# Exploring a minibinder for universal stress protein E

The surface we are covering on universal stress protein E, from Enterobacterales, combines exposed strands with neighbouring helices, and mixes hydrophobic patches with charged side chains. Against it sits a 63-residue minibinder with three strands and a helix.

Here is the target: MAMYQNMLVVIDPNQDDQPALRRAVYLHQRIGGKIKAFLPIYDFSYEMTTLLSPDERTAMRQGVISQRTAWIHEQAKYYLNAGVPIEIKVVWHNRPFEAIIQEVISGGHDLVLKMAHQHDRLEAGDFYANGLASVTQMPKPGVDGERPVVAGRRQGAGGGESRQ

And here is the starting binder: MYEFYFFSLRDFTVILIKDENGEKRVALIPHLDEDDEDDEEILELLEKVREESEKIAEEVFSN

In silico complex, binder last:
Amino acid sequence: MAMYQNMLVVIDPNQDDQPALRRAVYLHQRIGGKIKAFLPIYDFSYEMTTLLSPDERTAMRQGVISQRTAWIHEQAKYYLNAGVPIEIKVVWHNRPFEAIIQEVISGGHDLVLKMAHQHDRLEAGDFYANGLASVTQMPKPGVDGERPVVAGRRQGAGGGESRQ
Amino acid sequence: MYEFYFFSLRDFTVILIKDENGEKRVALIPHLDEDDEDDEEILELLEKVREESEKIAEEVFSN
Repeated sequence: MAMYQNMLVVIDPNQDDQPALRRAVYLHQRIGGKIKAFLPIYDFSYEMTTLLSPDERTAMRQGVISQRTAWIHEQAKYYLNAGVPIEIKVVWHNRPFEAIIQEVISGGHDLVLKMAHQHDRLEAGDFYANGLASVTQMPKPGVDGERPVVAGRRQGAGGGESRQ
Repeated sequence: MYEFYFFSLRDFTVILIKDENGEKRVALIPHLDEDDEDDEEILELLEKVREESEKIAEEVFSN
């Protein structure tokens, strides 16, 4: 019956300070629950090089994932030492907004904390560009802003998803 | 085989989800600007938005 017990925190890869994580810890102190510190990353240099075999490329991806995981652990170390239940997850994904939606669905998260500078990691325009909601128009905010935008299914109809 | 919809309110982005078993749930993304906002204010808004979002999820997934 308790809500918001499974928080997803989107880590900002461009700075050490993580205000969204700090907010999730504050909420944890008030209402309990666990936190997943989540970072989707992608590096075209590693994917486009012809100098590495497929096995070497996979090993390089895992090394980058491990380095970023350790970096997030360093940002969260005082919370972890204080017993805050934080799981760290770094994934290789070329579309951060799709990665967030997939993680919310697969991880059963009901609250997502992400800093809004600005805006809109899940704005309808991003989904239209990725083909998930290409046929649905979102009303202007403040008029019918509560009407859903149809995002369809897991299959990437507009070519927005490269995997199937 | 999950379905989802999303939309933005002034202070929240709402994700409506119907999983492969047909179970419906809501995920909320508050629009955070600063880390010094009152935690009590956020909790009050989360509760209100959750209730409205659950009603919308029933409407959307029943059509």

Every structure and binding outcome we discuss is computed, and none is measured. Each design makes one mutation in the parent sequence, meaning the best binder so far, and is compared with that parent.

## Design 1: E47I

E47I is predicted to improve binding. The glutamate, on the binder's helix, only grazes target Y4, whereas isoleucine rests against target M3. A hydrophobic side chain plausibly suits that methionine better. Binder E3 also gains a salt bridge to target R153. We carry I47 forward.

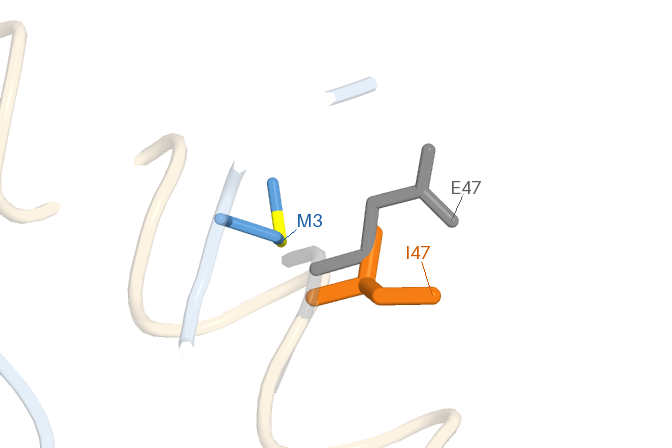
E47I beside target M3, with the old side chain gray, the new one orange and target residues blue. Only one of the repeated predictions is pictured each time, with dashes for its possible hydrogen bonds; the text goes by what most predictions agree on, which may be fewer bonds.

## Design 2: E3R

With E3R, predicted binding is weaker. Reversing this charge in the first strand removes the salt bridge to target R153, and the arginine finds no lasting partner, perhaps because like charges repel. The binder shifts, losing backbone hydrogen bonds to target G152 and R154. We keep E3.

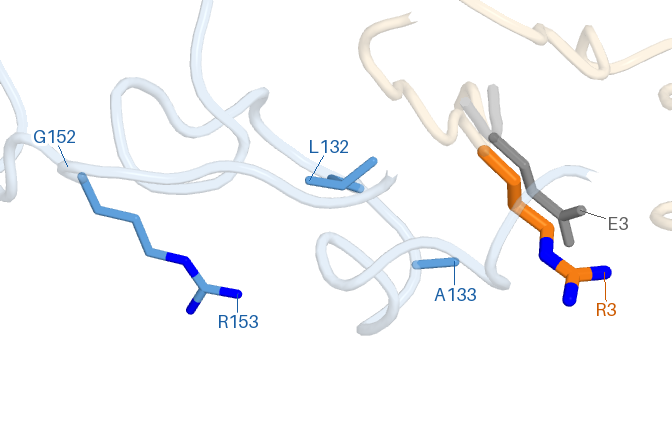
E3R with target L132, A133, G152 and R153.

## Design 3: S8W

The modelled interface deteriorates sharply with S8W. This first-strand serine hydrogen-bonds to target R147; tryptophan instead lies against target R121, A124 and V149. Its new contacts apparently cannot compensate for fitting a bulky ring into a small polar residue's place.

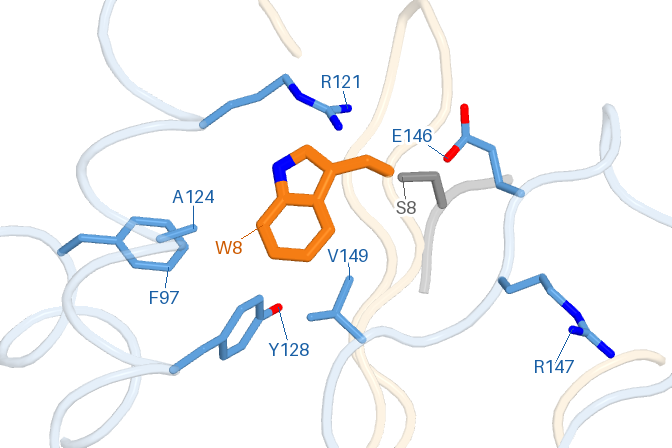
S8W with target R121, A124, R147 and V149.

## Design 4: I17V

I17V lowers predicted affinity. Both side chains reach target I105 from the second strand, but valine is a carbon smaller and may fill the space less well. Nearby, binder Y2 loses its backbone hydrogen bond to target R154, and binder E3 its salt bridge.

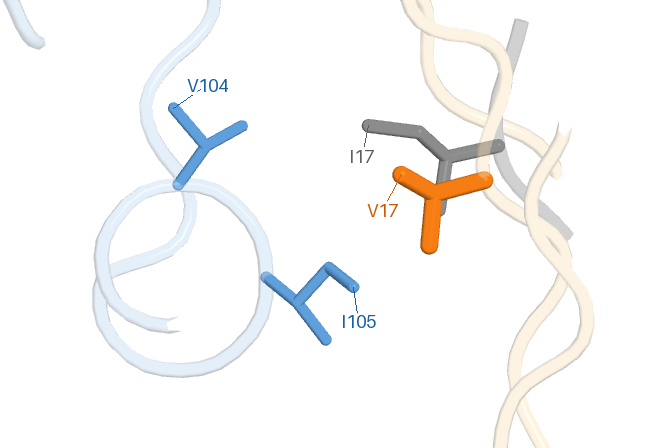
I17V with target V104 and I105.

## Design 5: Y2V

Predicted binding is stronger with Y2V. Valine keeps the first strand's contact with target I105 but gives up tyrosine's contacts with target R154. Binder E3's salt bridge goes too, so that pairing seems dispensable. The contacts don't explain the gain, although valine's preference for strands may help. V2 joins I47 in the parent sequence.

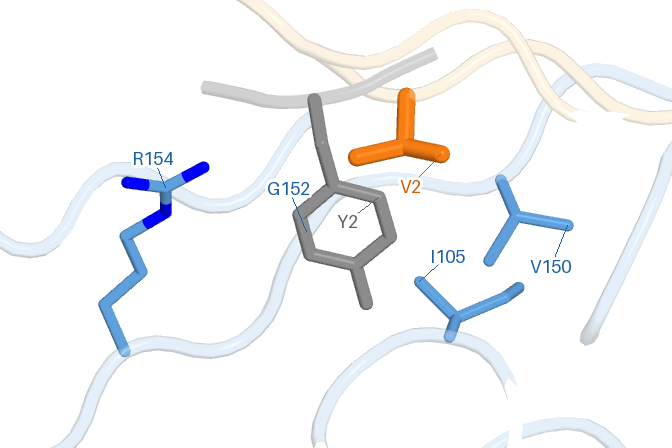
Y2V with target I105, V150, G152 and R154.

## Design 6: S8N

S8N is predicted to impair binding. In this parent, the serine has no persistent target contact. Asparagine reaches target R121 and hydrogen-bonds to the backbone of target L122, while the binder moves. Both larger replacements make new contacts and fare worse, suggesting that this position favors a small residue.

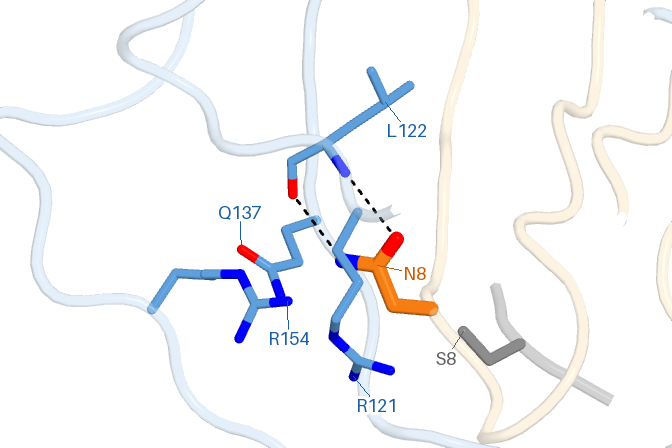
S8N with target R121, L122, Q137 and R154.

## Design 7: I29F

Predicted affinity falls with I29F. From the third strand, isoleucine touches target V112 and K114, and phenylalanine adds target L122. But the binder repositions, separating its I15 from target I101 and its P30 from target L111. The ring may gain its contact at its neighbours' expense.

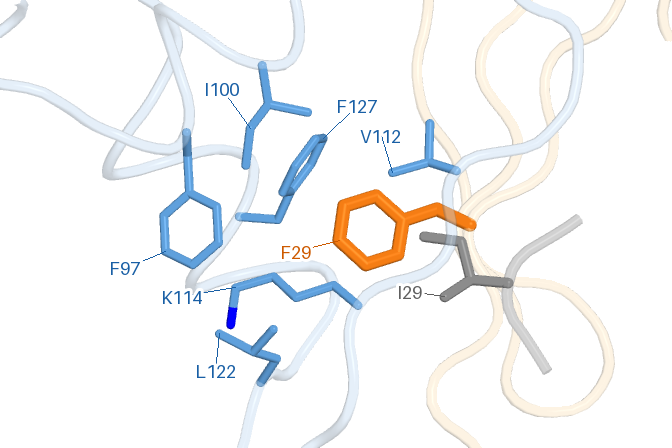
I29F with target V112, K114 and L122.

## Design 8: Y5V

Y5V makes predicted binding much weaker. The first-strand tyrosine lies against target R147, whereas valine meets target T136 and M138. An aromatic ring offers a broad face to an arginine, and valine probably cannot replace that surface.

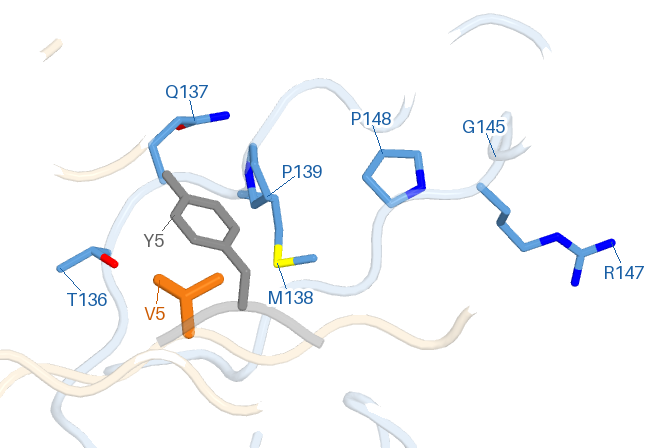
Y5V with target T136, M138 and R147.

## Design 9: L28F

L28F is predicted to impair binding severely. Like leucine, phenylalanine touches target Y4, and its backbone hydrogen-bonds to target D110 and V112, pairing the third strand with the target. Yet the binder shifts, and its I15 leaves target I101. The ring may be too bulky for this junction.

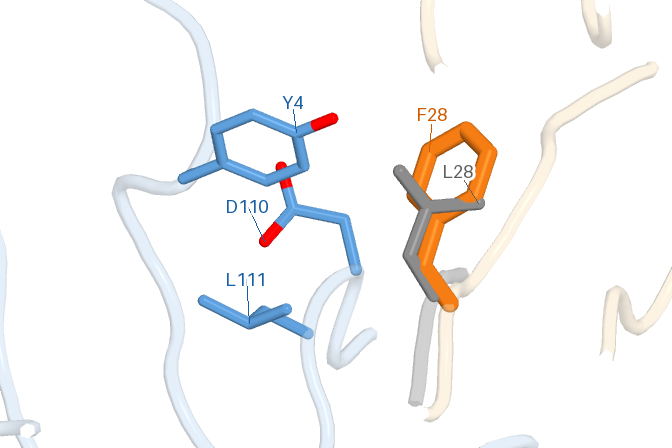
L28F with target Y4, D110 and L111.

## Design 10: I15F

With I15F, the modelled interface deteriorates. This second-strand position keeps target I101 and gains target L122. Meanwhile, binder F4, P30 and I47 lose their respective contacts with target I101, L111 and M3. Extra bulk seems to disturb the surrounding fit.

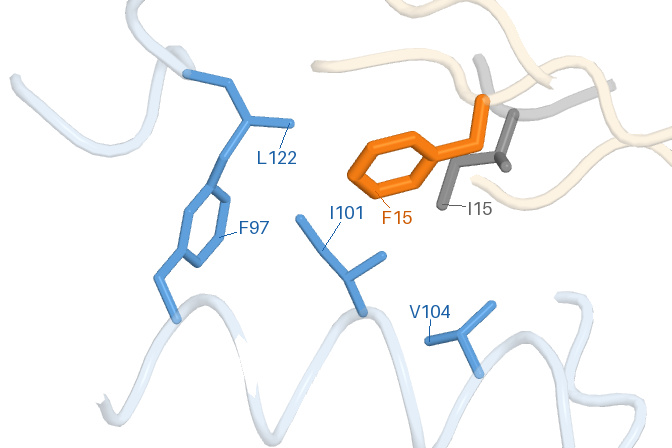
I15F with target F97, I101, V104 and L122.

## Design 11: R25L

Predicted affinity is far lower with R25L. The third-strand arginine hydrogen-bonds to the backbone of target V104, I105 and H109, where a helix ends and exposed carbonyls can welcome a positive donor. Leucine's side chain cannot donate hydrogen bonds and merely brushes target D110. Losing that anchor probably explains why the binder slips.

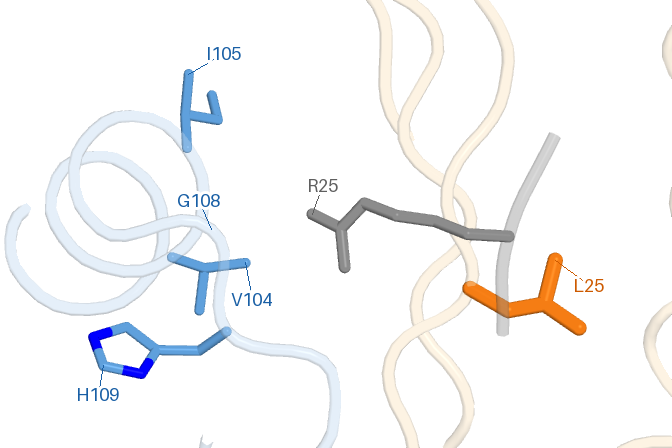
R25L with target V104, I105, G108 and H109.

## Design 12: E54M

E54M leaves predicted binding essentially unchanged. Neither side chain makes a lasting target contact from this helix position. Binder R50 loses its salt bridge to target D110, with little apparent cost. The parent sequence stays as it is.

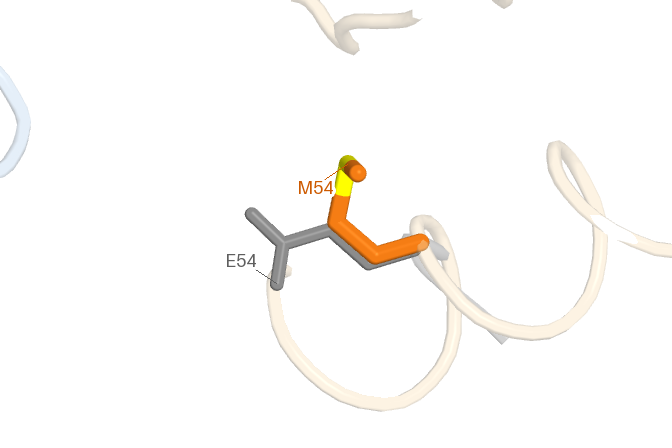
E54M, with the old binder laid onto the new pose and no target residue close enough to draw.

## Design 13: E34Q

For E34Q, predicted binding is weaker. The loop glutamate skims target A116 and H117, while glutamine has no stable contact and the binder moves. The negative charge may matter, but such faint contacts don't settle the reason.

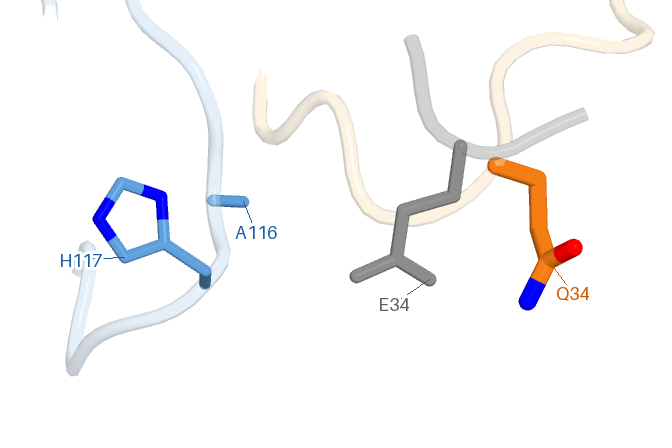
E34Q with target A116 and H117.

## Design 14: L28Y

L28Y brings a large drop in predicted affinity. Contact with target Y4 and the backbone pairing survive, but the binder shifts and loses hydrophobic contacts with target F127, I101 and M3. As with phenylalanine, an aromatic ring here seems to unsettle the wider interface.

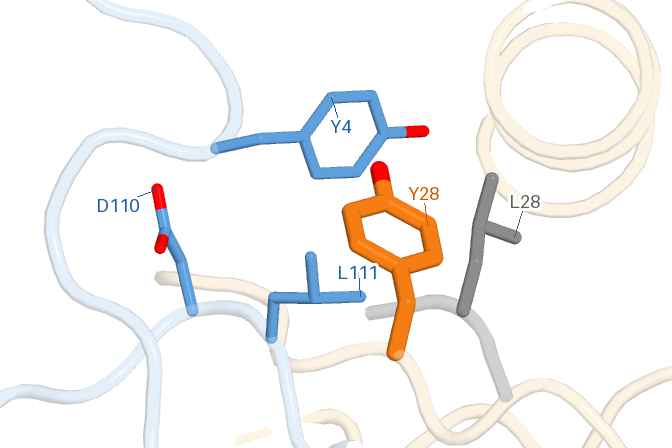
L28Y with target Y4, D110 and L111.

## Design 15: Y5L

Y5L is predicted to impair binding greatly. Tyrosine's contact with target R147 disappears, leucine finds no consistent replacement, and the binder moves. Taken with valine, this suggests that hydrophobicity alone is insufficient: the ring, its hydroxyl or both may be needed.

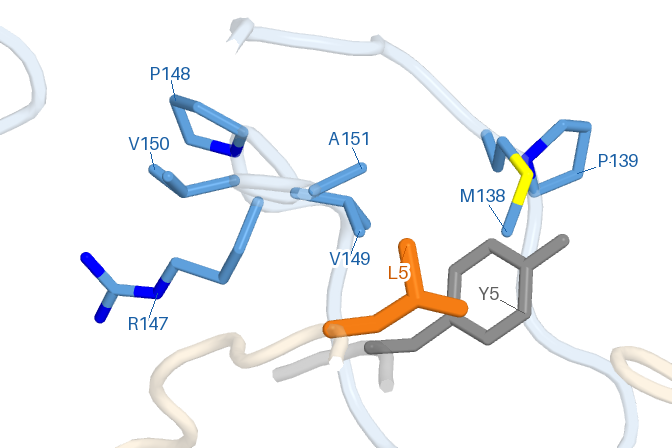
Y5L with target M138, R147, P148 and V149.

## Design 16: E20T

Predicted affinity is about the same with E20T. Neither residue engages the target steadily from this loop. As the binder shifts, its D39 loses a salt bridge to target R23, while its E34 gains a backbone hydrogen bond to that arginine. These changes may offset each other, and we keep E20.

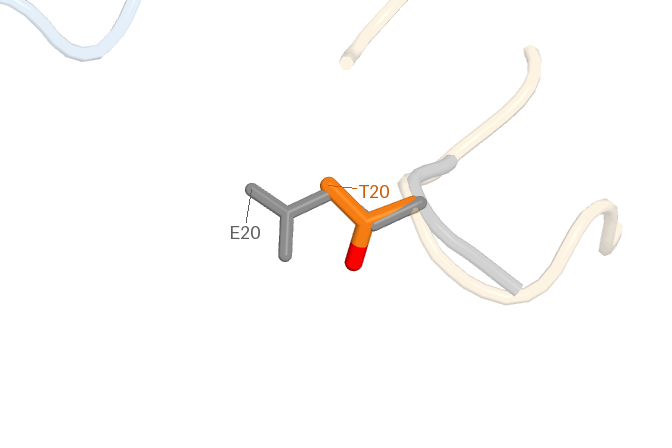
E20T, with the old binder laid onto the new pose and no target residue near enough to show.

## Design 17: E20W

With E20W, predicted binding is far weaker. Tryptophan, like glutamate, has no lasting target contact, and the binder changes position. The contacts don't explain the loss. Since threonine is tolerated, a large hydrophobic ring in this loop is a likelier problem than the missing charge.

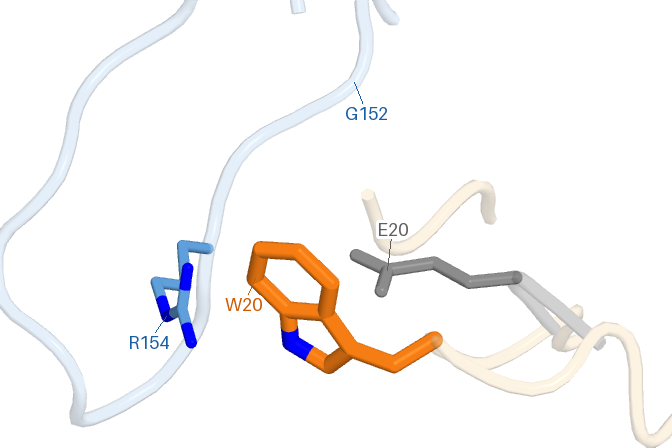
E20W with target G152 and R154.

## Design 18: L28I

The modelled interface improves with L28I. The binder settles differently, though this position retains target Y4 and the backbone bonds to target D110 and V112, so its partners don't explain the gain. Isoleucine is leucine's size but branches nearer the backbone, which may support the strand without the bulk of either aromatic ring. We carry I28 forward.

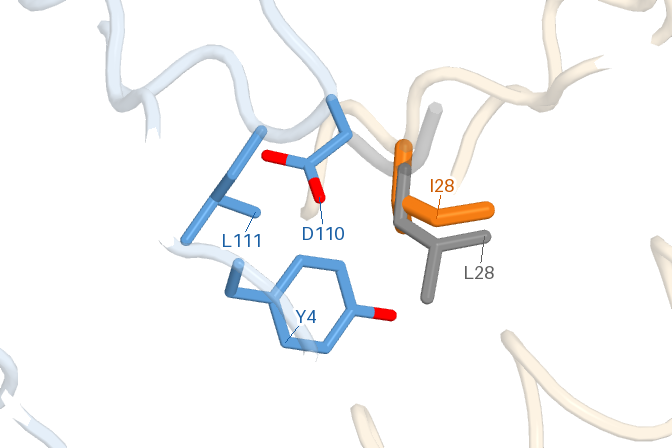
L28I with target Y4, D110 and L111.

## Design 19: V2Y

Restoring tyrosine with V2Y is predicted to impair binding substantially. In this parent, valine touches target I105 and forms a backbone hydrogen bond to target R154. Tyrosine keeps I105 and reaches target G156 and A157, but that bond disappears as the binder shifts. Both comparisons at this position favor valine, perhaps because its compact shape suits the strand.

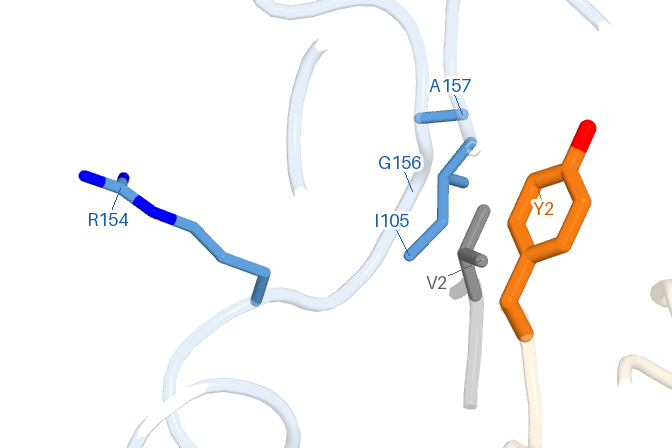
V2Y with target I105, R154, G156 and A157.

## What the predictions favor

The best binder overall is design 18, combining E47I, Y2V and L28I. Its predicted binding is much stronger than the starting binder's, and its interface is modelled with confidence.

Here is its sequence: MVEFYFFSLRDFTVILIKDENGEKRVAIIPHLDEDDEDDEEILELLIKVREESEKIAEEVFSN

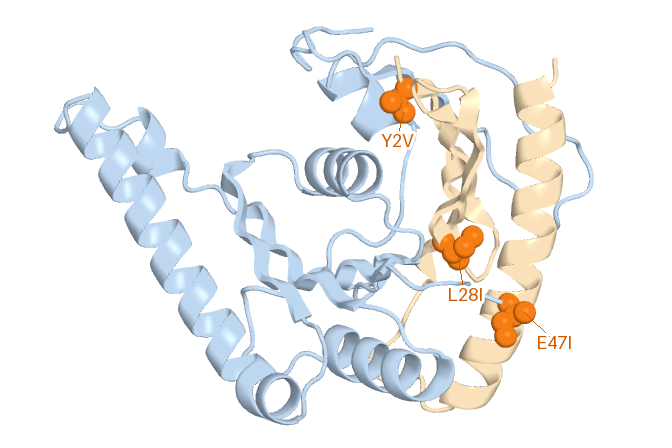
The final complex, with the target pale blue, the binder pale orange and side chains that differ from the start as orange spheres.

The predictions favor a binder that pairs backbones with the target in two places. Binder V2, F4 and F6 run along target R154, G152 and V150, while binder I28 bonds to target D110 and V112. Compact, branched hydrophobic side chains are preferred at binder positions 2 and 28, with isoleucine also favored at 15, 17 and 29.

On the binder's helix, hydrophobic L43, L46 and I47 cover target L27, I31, Y4, L111 and M3. Binder D39, E40 and R50 form salt bridges with target R23, R30 and D110, although their individual contributions are untested. Elsewhere on the binder, the predictions favor arginine at 25 for the target's backbone, tyrosine at 5, a small serine at 8, and glutamate at 3 and 34.

They argue against aromatic rings at binder positions 2, 8, 15, 20, 28 and 29, aliphatic replacements for Y5, a positive charge at 3, and giving up R25's hydrogen bonds. On this surface, the predictions favor side chains that preserve the surrounding fit over larger ones that simply reach more target residues.